# A minibinder against a phage minor tail protein

Target, a minor tail protein from unclassified Caudoviricetes (possibly a single domain of it): MAGLTYEEARDYILDKFKAAWDAPAVATLMNQNGYGNASPKVEYQNIKQDKNPLSEGNKPWARAVVRHATGEQRSMGQPGNRIFTRRGVVTIQIFVPVGKQGLVLADRLGKVAADAFEGEETSTGNVWFRNTTYREVGVDGNWFQVNALAEFEYDAVK

Starting design, a 63-residue minibinder: MSYEEALRIVKELRKNYPEFKEVVEEFFGGYEFKSDEELVRYVLENGLLEEFLAFFRIELESQ

Modelled complex:
């Protein structure tokens, strides 16, 4: 019976986002908007989750965070073989400089992020995503912000 | 959602759920807010209100 550790699930979820985010089409989109031929920099899952977002002057960037909710044991088993269901959310905050076409770029980046989790399960079936969406948060100072949000669930073994 | 509306929701969550403090701590990686007002300002300023509420709902469903 296969299950995931916390770290394995976190890494899988972030790698799924990274694969979509680092696709050539995203770099092309950035280049078309004058920001160079590279995907926006991403602040992944760091220990400082405060108000100090990664900022590199006047360039788009994002923050990707996996947050686990409390798990529940779903089945009985021997120590080391018990299955727990863990749930949580993955949040991609996307920041684009204000300007004439910043919101359009932010929306397109938001769709890329949300689509990374929408409509596809792992080939192993170990992590499930649902209620995936993105939404405009609004303008705050010099940034348009769009968030992508997905709820996830996986079976864990302790 | 306005600051006043968000604060009302957060205060209701605190009132109705003994786990409120633990859920907040889990969502923010151990950061402790001095007040509900500080929490609400933070989530609104960082655009995380809906994400926080979704996470809180999942925690409640996982009881």
């Amino acid at each position: 019976m296969a299950g995931l550790t916390y770290e394995e699930a976190r890494d899988y979820i972030l790698d799924k986002f990274k694969a979509a985010w680092d696709a050539p089409a995203v770099a092309t989109l950035m280049n078309q908007n004058g920001y160079g031929n590279a995907s926006p920099k991403v602040e992944y899952q760091n220990i400082k989750q405060d108000k100090n977002p990664l900022s590199e002057g006047n360039k788009p960037w994002a923050r990707a965070v996996v947050r686990h909710a409390t798990g529940e044991q779903r089945s009985m088993g021997q120590p080391g073989n018990r299955i727990f269901t863990r749930r949580g959310v993955v949040t991609i905050q996307i920041f684009v400089p204000v300007g004439k076409q910043g919101l359009v770029l932010a929306d397109r980046l938001g769709k890329v992020a949300a689509d990374a989790f929408e409509g596809e399960e792992t080939s192993t079936g170990n992590v499930w995503f649902r209620n995936t969406t993105y939404r405009e948060v609004g303008v705050d100072g010099n940034w348009f912000q769009v968030n992508a949000l997905a709820e996830f669930e996986y079976d864990a073994v302790k | 959602m306005s600051y006043e509306e968000a604060l009302r929701i957060v205060k209701e969550l605190r009132k109705n759920y003994p786990e409120f403090k633990e859920v907040v701590e889990e969502f923010f990686g151990g950061y402790e807010f001095k007040s509900d007002e500080e929490l609400v300002r933070y989530v609104l300023e960082n655009g995380l209100l809906e994400e926080f509420l979704a996470f809180f709902r999942i925690e409640l469903e996982s009881q």

The site centers on strands bearing the target's Arg67, Arg87, Val89, Thr91, Gln93, Arg135, Asn147, Leu149 and Glu151, flanked by loops around Gln49 and Ala69. The binder meets it mainly through helix 4, with further contacts from helices 2 and 3. All structures and binding outcomes here are computed, and none comes from an experiment.

Each variant is made from and compared with the template, the best design up to that point. Mutations are always in the binder.

## The Ala69–Thr70 loop and the rim of the site

Glu59→Trp is computed to be favorable. In helix 4, the glutamate lies against the target's Ala69 and Thr70 and hydrogen-bonds to the threonine's side chain and backbone. Tryptophan keeps the packing and gives up the hydrogen bonds, while binder Glu51 loses contact with target Leu149. A broad ring may cover this loop at a lower desolvation cost than a carboxylate. The variant becomes the template.

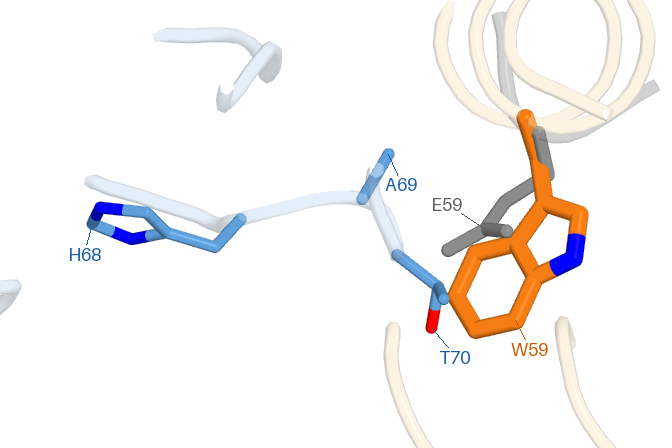
Glu59→Trp beside target His68, Ala69 and Thr70, with the old side chain gray, the new one orange and target residues blue. Throughout, dashed lines are the polar contacts of just the one model drawn; the text goes by what most predictions agree on, which may be fewer bonds.

Glu45→Asn leaves the prediction essentially unchanged. In this template the helix 3 glutamate only grazes target Asp140, as does the asparagine, so removing the charge seems to matter little. Glu45 stays.

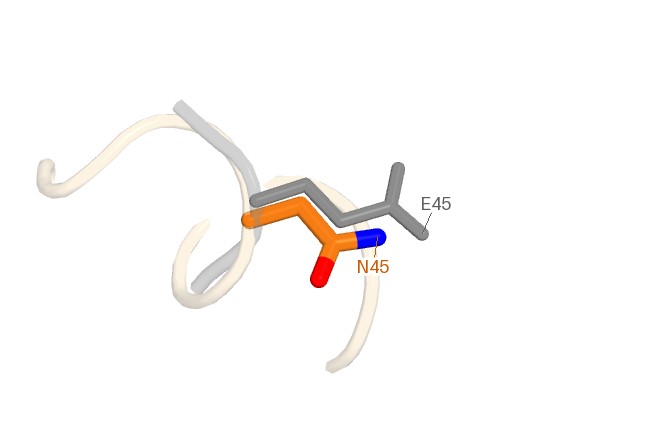
Glu45→Asn, with no target residue near enough to be drawn.

Ile58→Ser is strongly disfavored by the calculation. The helix 4 isoleucine rests on the target's Arg87, Gly88 and Glu151, whereas serine merely brushes these and their neighbors. Binder Glu61 trades its salt bridge to target Arg87 for a backbone hydrogen bond, and binder Glu51 regains target Leu149. A small polar group probably leaves the surface over the glycine poorly filled, and the mutation is dropped.

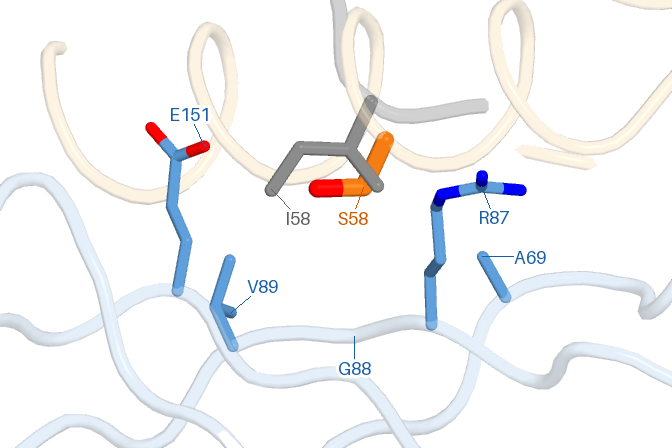
Ile58→Ser with target Ala69, Arg87, Gly88, Val89 and Glu151.

Gly29→Asn underperforms in silico and is not kept. The loop glycine just reaches target Ile47, and asparagine adds only glancing contacts with the target's Asn46 and Gln49. These do not explain the loss, though the loop may need glycine's backbone freedom.

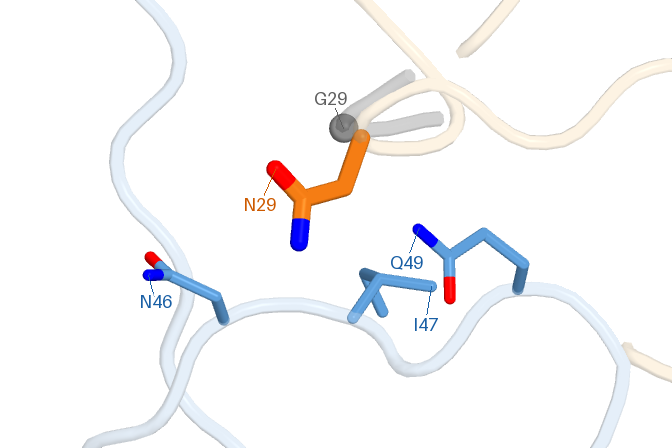
Gly29→Asn near the target's Asn46, Ile47 and Gln49.

Tyr42→Lys and Ile58→Val, made together, come out ahead in the prediction. In helix 3, tyrosine packs against target Gln49 and hydrogen-bonds to its backbone; lysine bonds instead to the backbone of target Lys48, and binder Phe28 now lies against Gln49. Valine, still branched and nonpolar, preserves the isoleucine's contacts and adds target Ala69, although binder Glu61 loses its salt bridge to target Arg87. Neither mutation can be credited alone, and both enter the template.

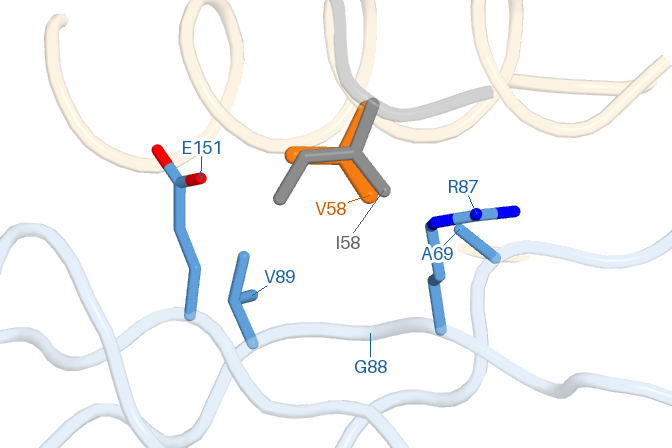
Ile58→Val with target Ala69, Arg87, Gly88, Val89 and Glu151.

## The strand face and its flanks

Glu45→Asn, repeated on the new template, is again computed to be neutral. Both side chains skim target Asp140 without a firm interaction, and the template is unchanged.

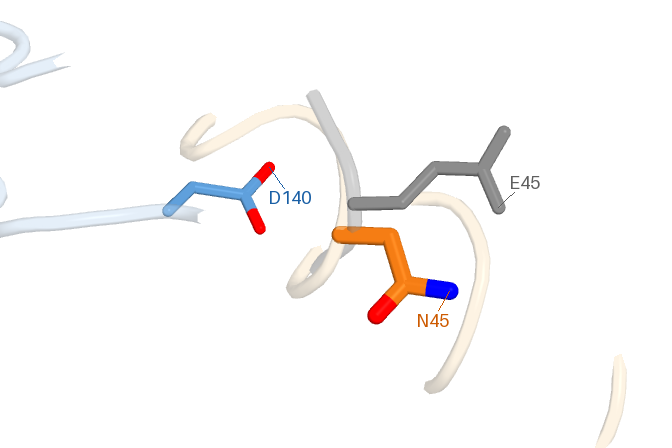
Glu45→Asn near target Asp140.

Glu51→Arg is predicted to destabilize the complex severely. This helix 4 glutamate packs against the target's Thr91 and Asn147, hydrogen-bonds to Asn147 and forms a salt bridge with Arg135. The arginine variant has no reliable binding mode and is discarded. A longer, positive side chain would forfeit the salt bridge and could repel Arg135.

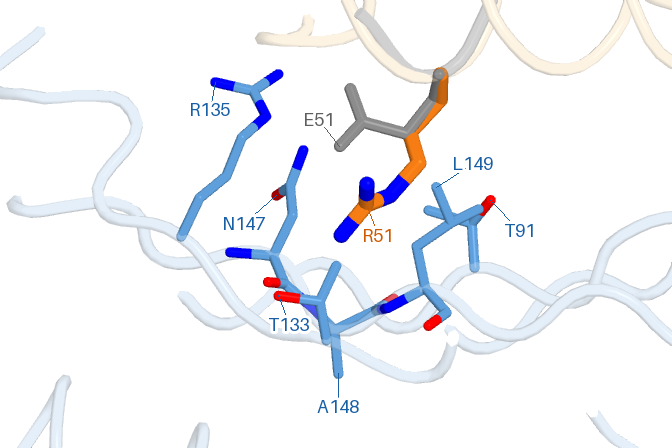
Glu51→Arg laid onto the template's pose, among target Thr91, Arg135, Asn147 and Leu149.

Phe27→Thr falls far behind in the prediction. From helix 2, the phenylalanine packs against target Arg67, and the two residues also share a backbone hydrogen bond. With threonine, the binder cannot be placed with confidence. An aromatic face is a good partner for arginine, and a short side chain presumably cannot replace it, so Phe27 remains.

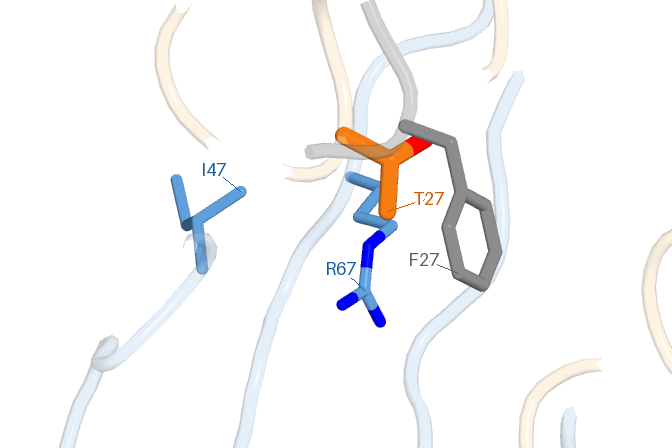
Phe27→Thr superposed on the template's pose, with target Ile47 and Arg67.

Glu45→Tyr makes no appreciable difference in silico. The ring packs against target Lys51, replacing the faint contact with Asp140, while binder Glu61 comes close to the like-charged target Glu151. The added contact brings no net gain and is not adopted.

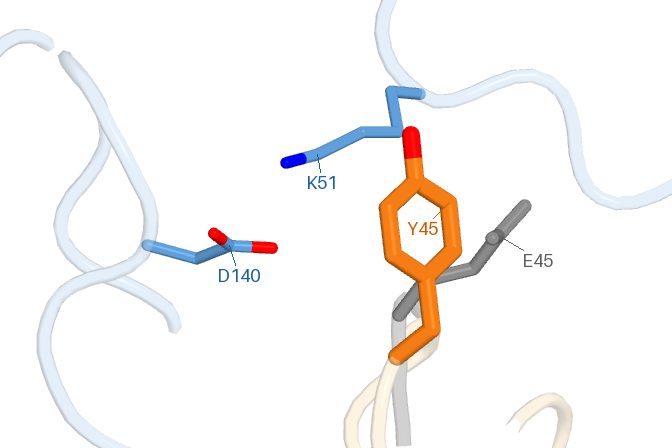
Glu45→Tyr with target Lys51 and Asp140.

Phe27→Met is computed to be highly unfavorable. Like threonine, methionine yields no dependable pose in place of the one with the ring on target Arg67. Since methionine is large and nonpolar, hydrophobicity alone appears insufficient, and the flat aromatic shape is probably what counts. The template keeps Phe27.

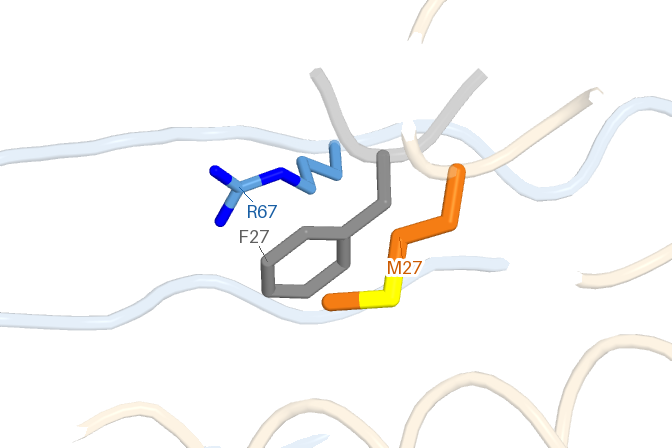
Phe27→Met beside target Arg67.

Leu48→Ala underperforms by a wide margin in silico. At the start of helix 4, leucine packs against the target's Gln49 and Gln93; alanine hardly reaches Gln93 and Asn147. The binder shifts, losing both the Phe28 contact with target Gln49 and the Lys42 hydrogen bond to target Lys48. Leucine's bulk seems to seat this side of the interface, and it is retained.

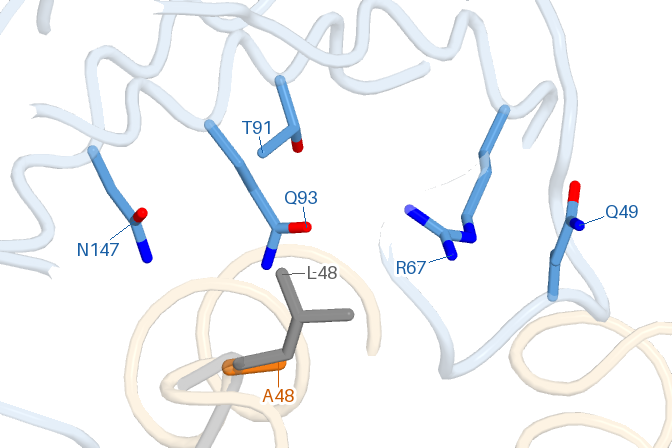
Leu48→Ala with target Gln49, Arg67, Thr91, Gln93 and Asn147.

The calculation heavily disfavors Glu51→Met, which is also set aside. Methionine is similar in size to glutamate but cannot reproduce its salt bridge to target Arg135 or its hydrogen bond to Asn147, and no convincing pose emerges. Because a neutral replacement fares badly too, repulsion need not explain the arginine result: the carboxylate itself appears to be required.

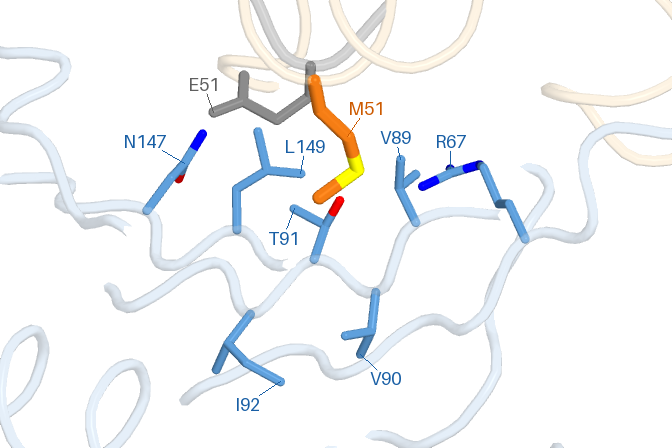
Glu51→Met placed on the template's pose, near target Val89, Thr91, Asn147 and Leu149.

## Outlying positions and the helix 4 face

Gln63→Leu comes out far behind in the prediction. Neither residue makes a lasting target contact from the binder's C-terminus, yet the pose moves, and binder Phe28 and Lys42 lose their contacts with the target's Gln49 and Lys48. Nothing at the mutated position accounts for the shift. Gln63 is kept.

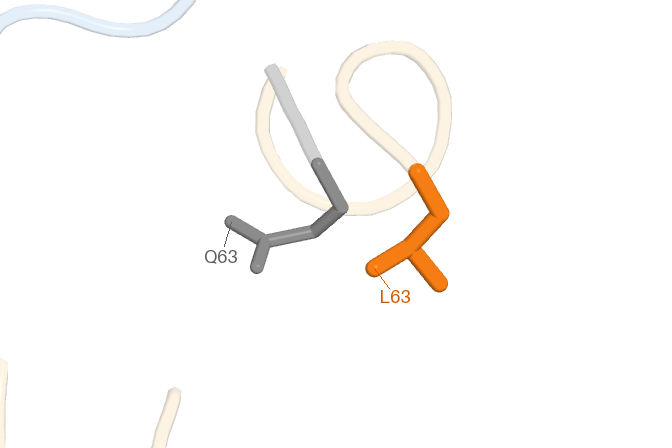
Gln63→Leu with the old binder laid onto the new pose and no target residue close enough to draw.

Val43→Leu is predicted to stabilize the complex. This helix 3 position has no persistent contact with the target before or after, so the contacts offer no explanation. Leucine has a higher helix propensity than valine and might improve the binder's own packing. This variant is the new template.

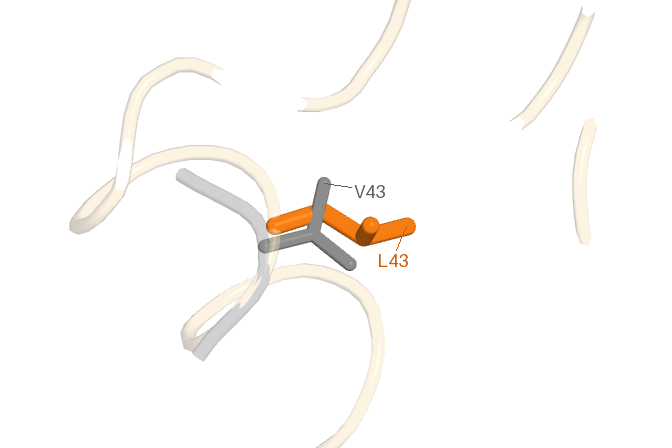
Val43→Leu, with no target residue within drawing range.

Phe55→Ser is computed to be very unfavorable. The phenylalanine, midway along helix 4, covers the target's Arg67, His68, Ala69 and Val89. Serine offers almost none of that nonpolar surface, a likely reason why the variant finds no well-defined pose. It is not carried forward.

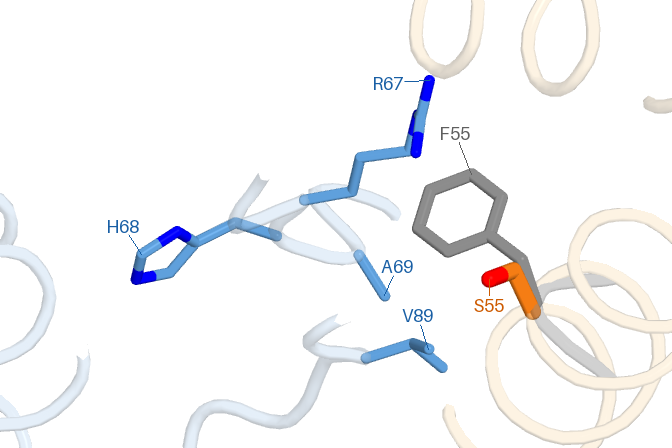
Phe55→Ser overlaid on the template's pose, with target Arg67, His68, Ala69 and Val89.

Trp59→Tyr performs about as well as the template in silico. Tryptophan here spans the target's Ala69, Thr70 and Gly71, while tyrosine packs only against Ala69, and binder Phe28 slips off target Gln49. The smaller ring apparently suffices, but with no gain Trp59 stays.

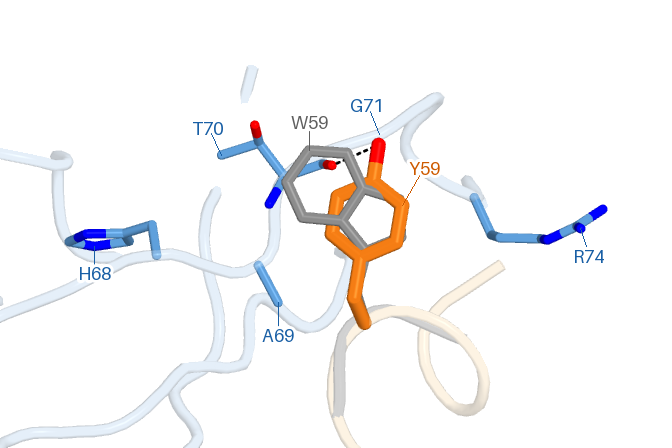
Trp59→Tyr beside target Ala69, Thr70 and Gly71.

Glu22→Lys is neither favored nor disfavored by the calculation. The helix 2 glutamate has no regular partner on the target, whereas lysine forms a salt bridge with target Glu72, and binder Glu26 gains hydrogen bonds to target Thr70. Against this, binder Arg57 approaches the like-charged target Arg130, and binder Phe28 and Trp59 lose contact with target Gln49 and Thr70, respectively. The gains and losses may cancel, and the template stands.

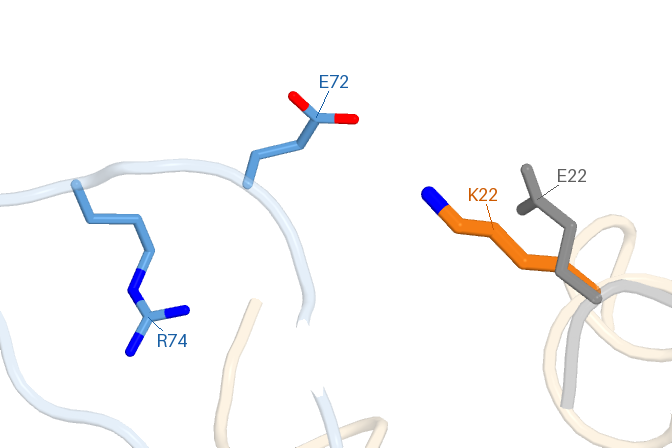
Glu22→Lys with target Glu72 and Arg74.

Phe55→Leu is predicted to destabilize the complex greatly and is rejected. Leucine is nonpolar, but like serine it gives no trustworthy pose. The patch running from target Arg67 to Ala69 and across to Val89 seems to need the breadth of a ring.

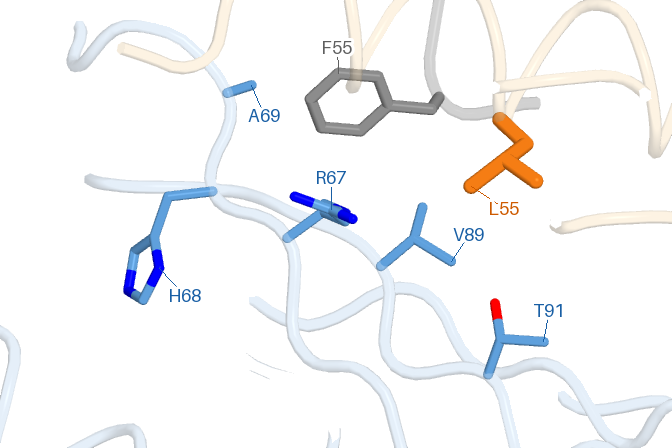
Phe55→Leu with target Arg67, His68, Ala69, Val89 and Thr91.

## What the target asks of a binder

The best design carries Tyr42→Lys, Val43→Leu, Ile58→Val and Glu59→Trp. It comes out far ahead of the starting design in the prediction, and its interface is modelled with confidence.

Final sequence: MSYEEALRIVKELRKNYPEFKEVVEEFFGGYEFKSDEELVRKLLENGLLEEFLAFFRVWLESQ

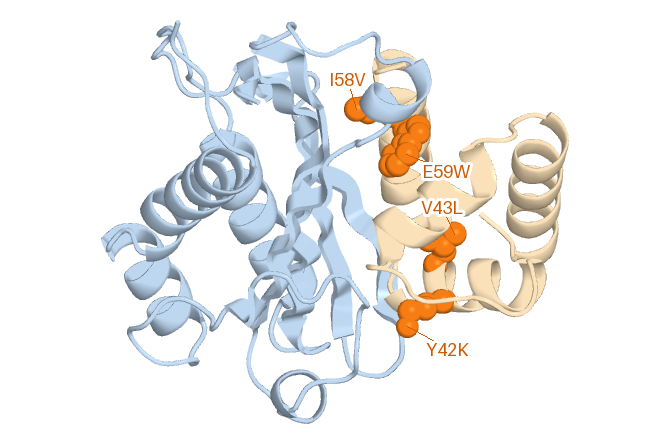
The final complex, with the target pale blue, the binder pale orange and side chains that differ from the start as orange spheres.

The predictions favor a binder that sets two aromatic rings against target Arg67: Phe27, and Phe55, which also covers His68, Ala69 and Val89. They favor a carboxylate at binder position 51, paired with the target's Arg135 and Asn147. A bulky nonpolar residue suits position 48, against target Gln49 and Gln93, and a branched nonpolar one suits position 58, over target Arg87, Gly88 and Glu151. Backbone hydrogen bonds join binder Asn46 and Gly47 to the target's strands, though these positions are not varied.

At the edges, the calculation prefers an aromatic residue at binder position 59, on the target's Ala69 loop, and leucine over valine at 43, away from the target. Lys42 is supported only in combination with Val58. Positions 22 and 45 tolerate the replacements tried, but their added contacts bring no computed benefit.

The predictions argue against nonaromatic residues at 27 or 55, removal of the acid at 51, and very small side chains at 48 or 58. They also disfavor asparagine at 29 and leucine at 63, so a position with little or no target contact is not necessarily free to change.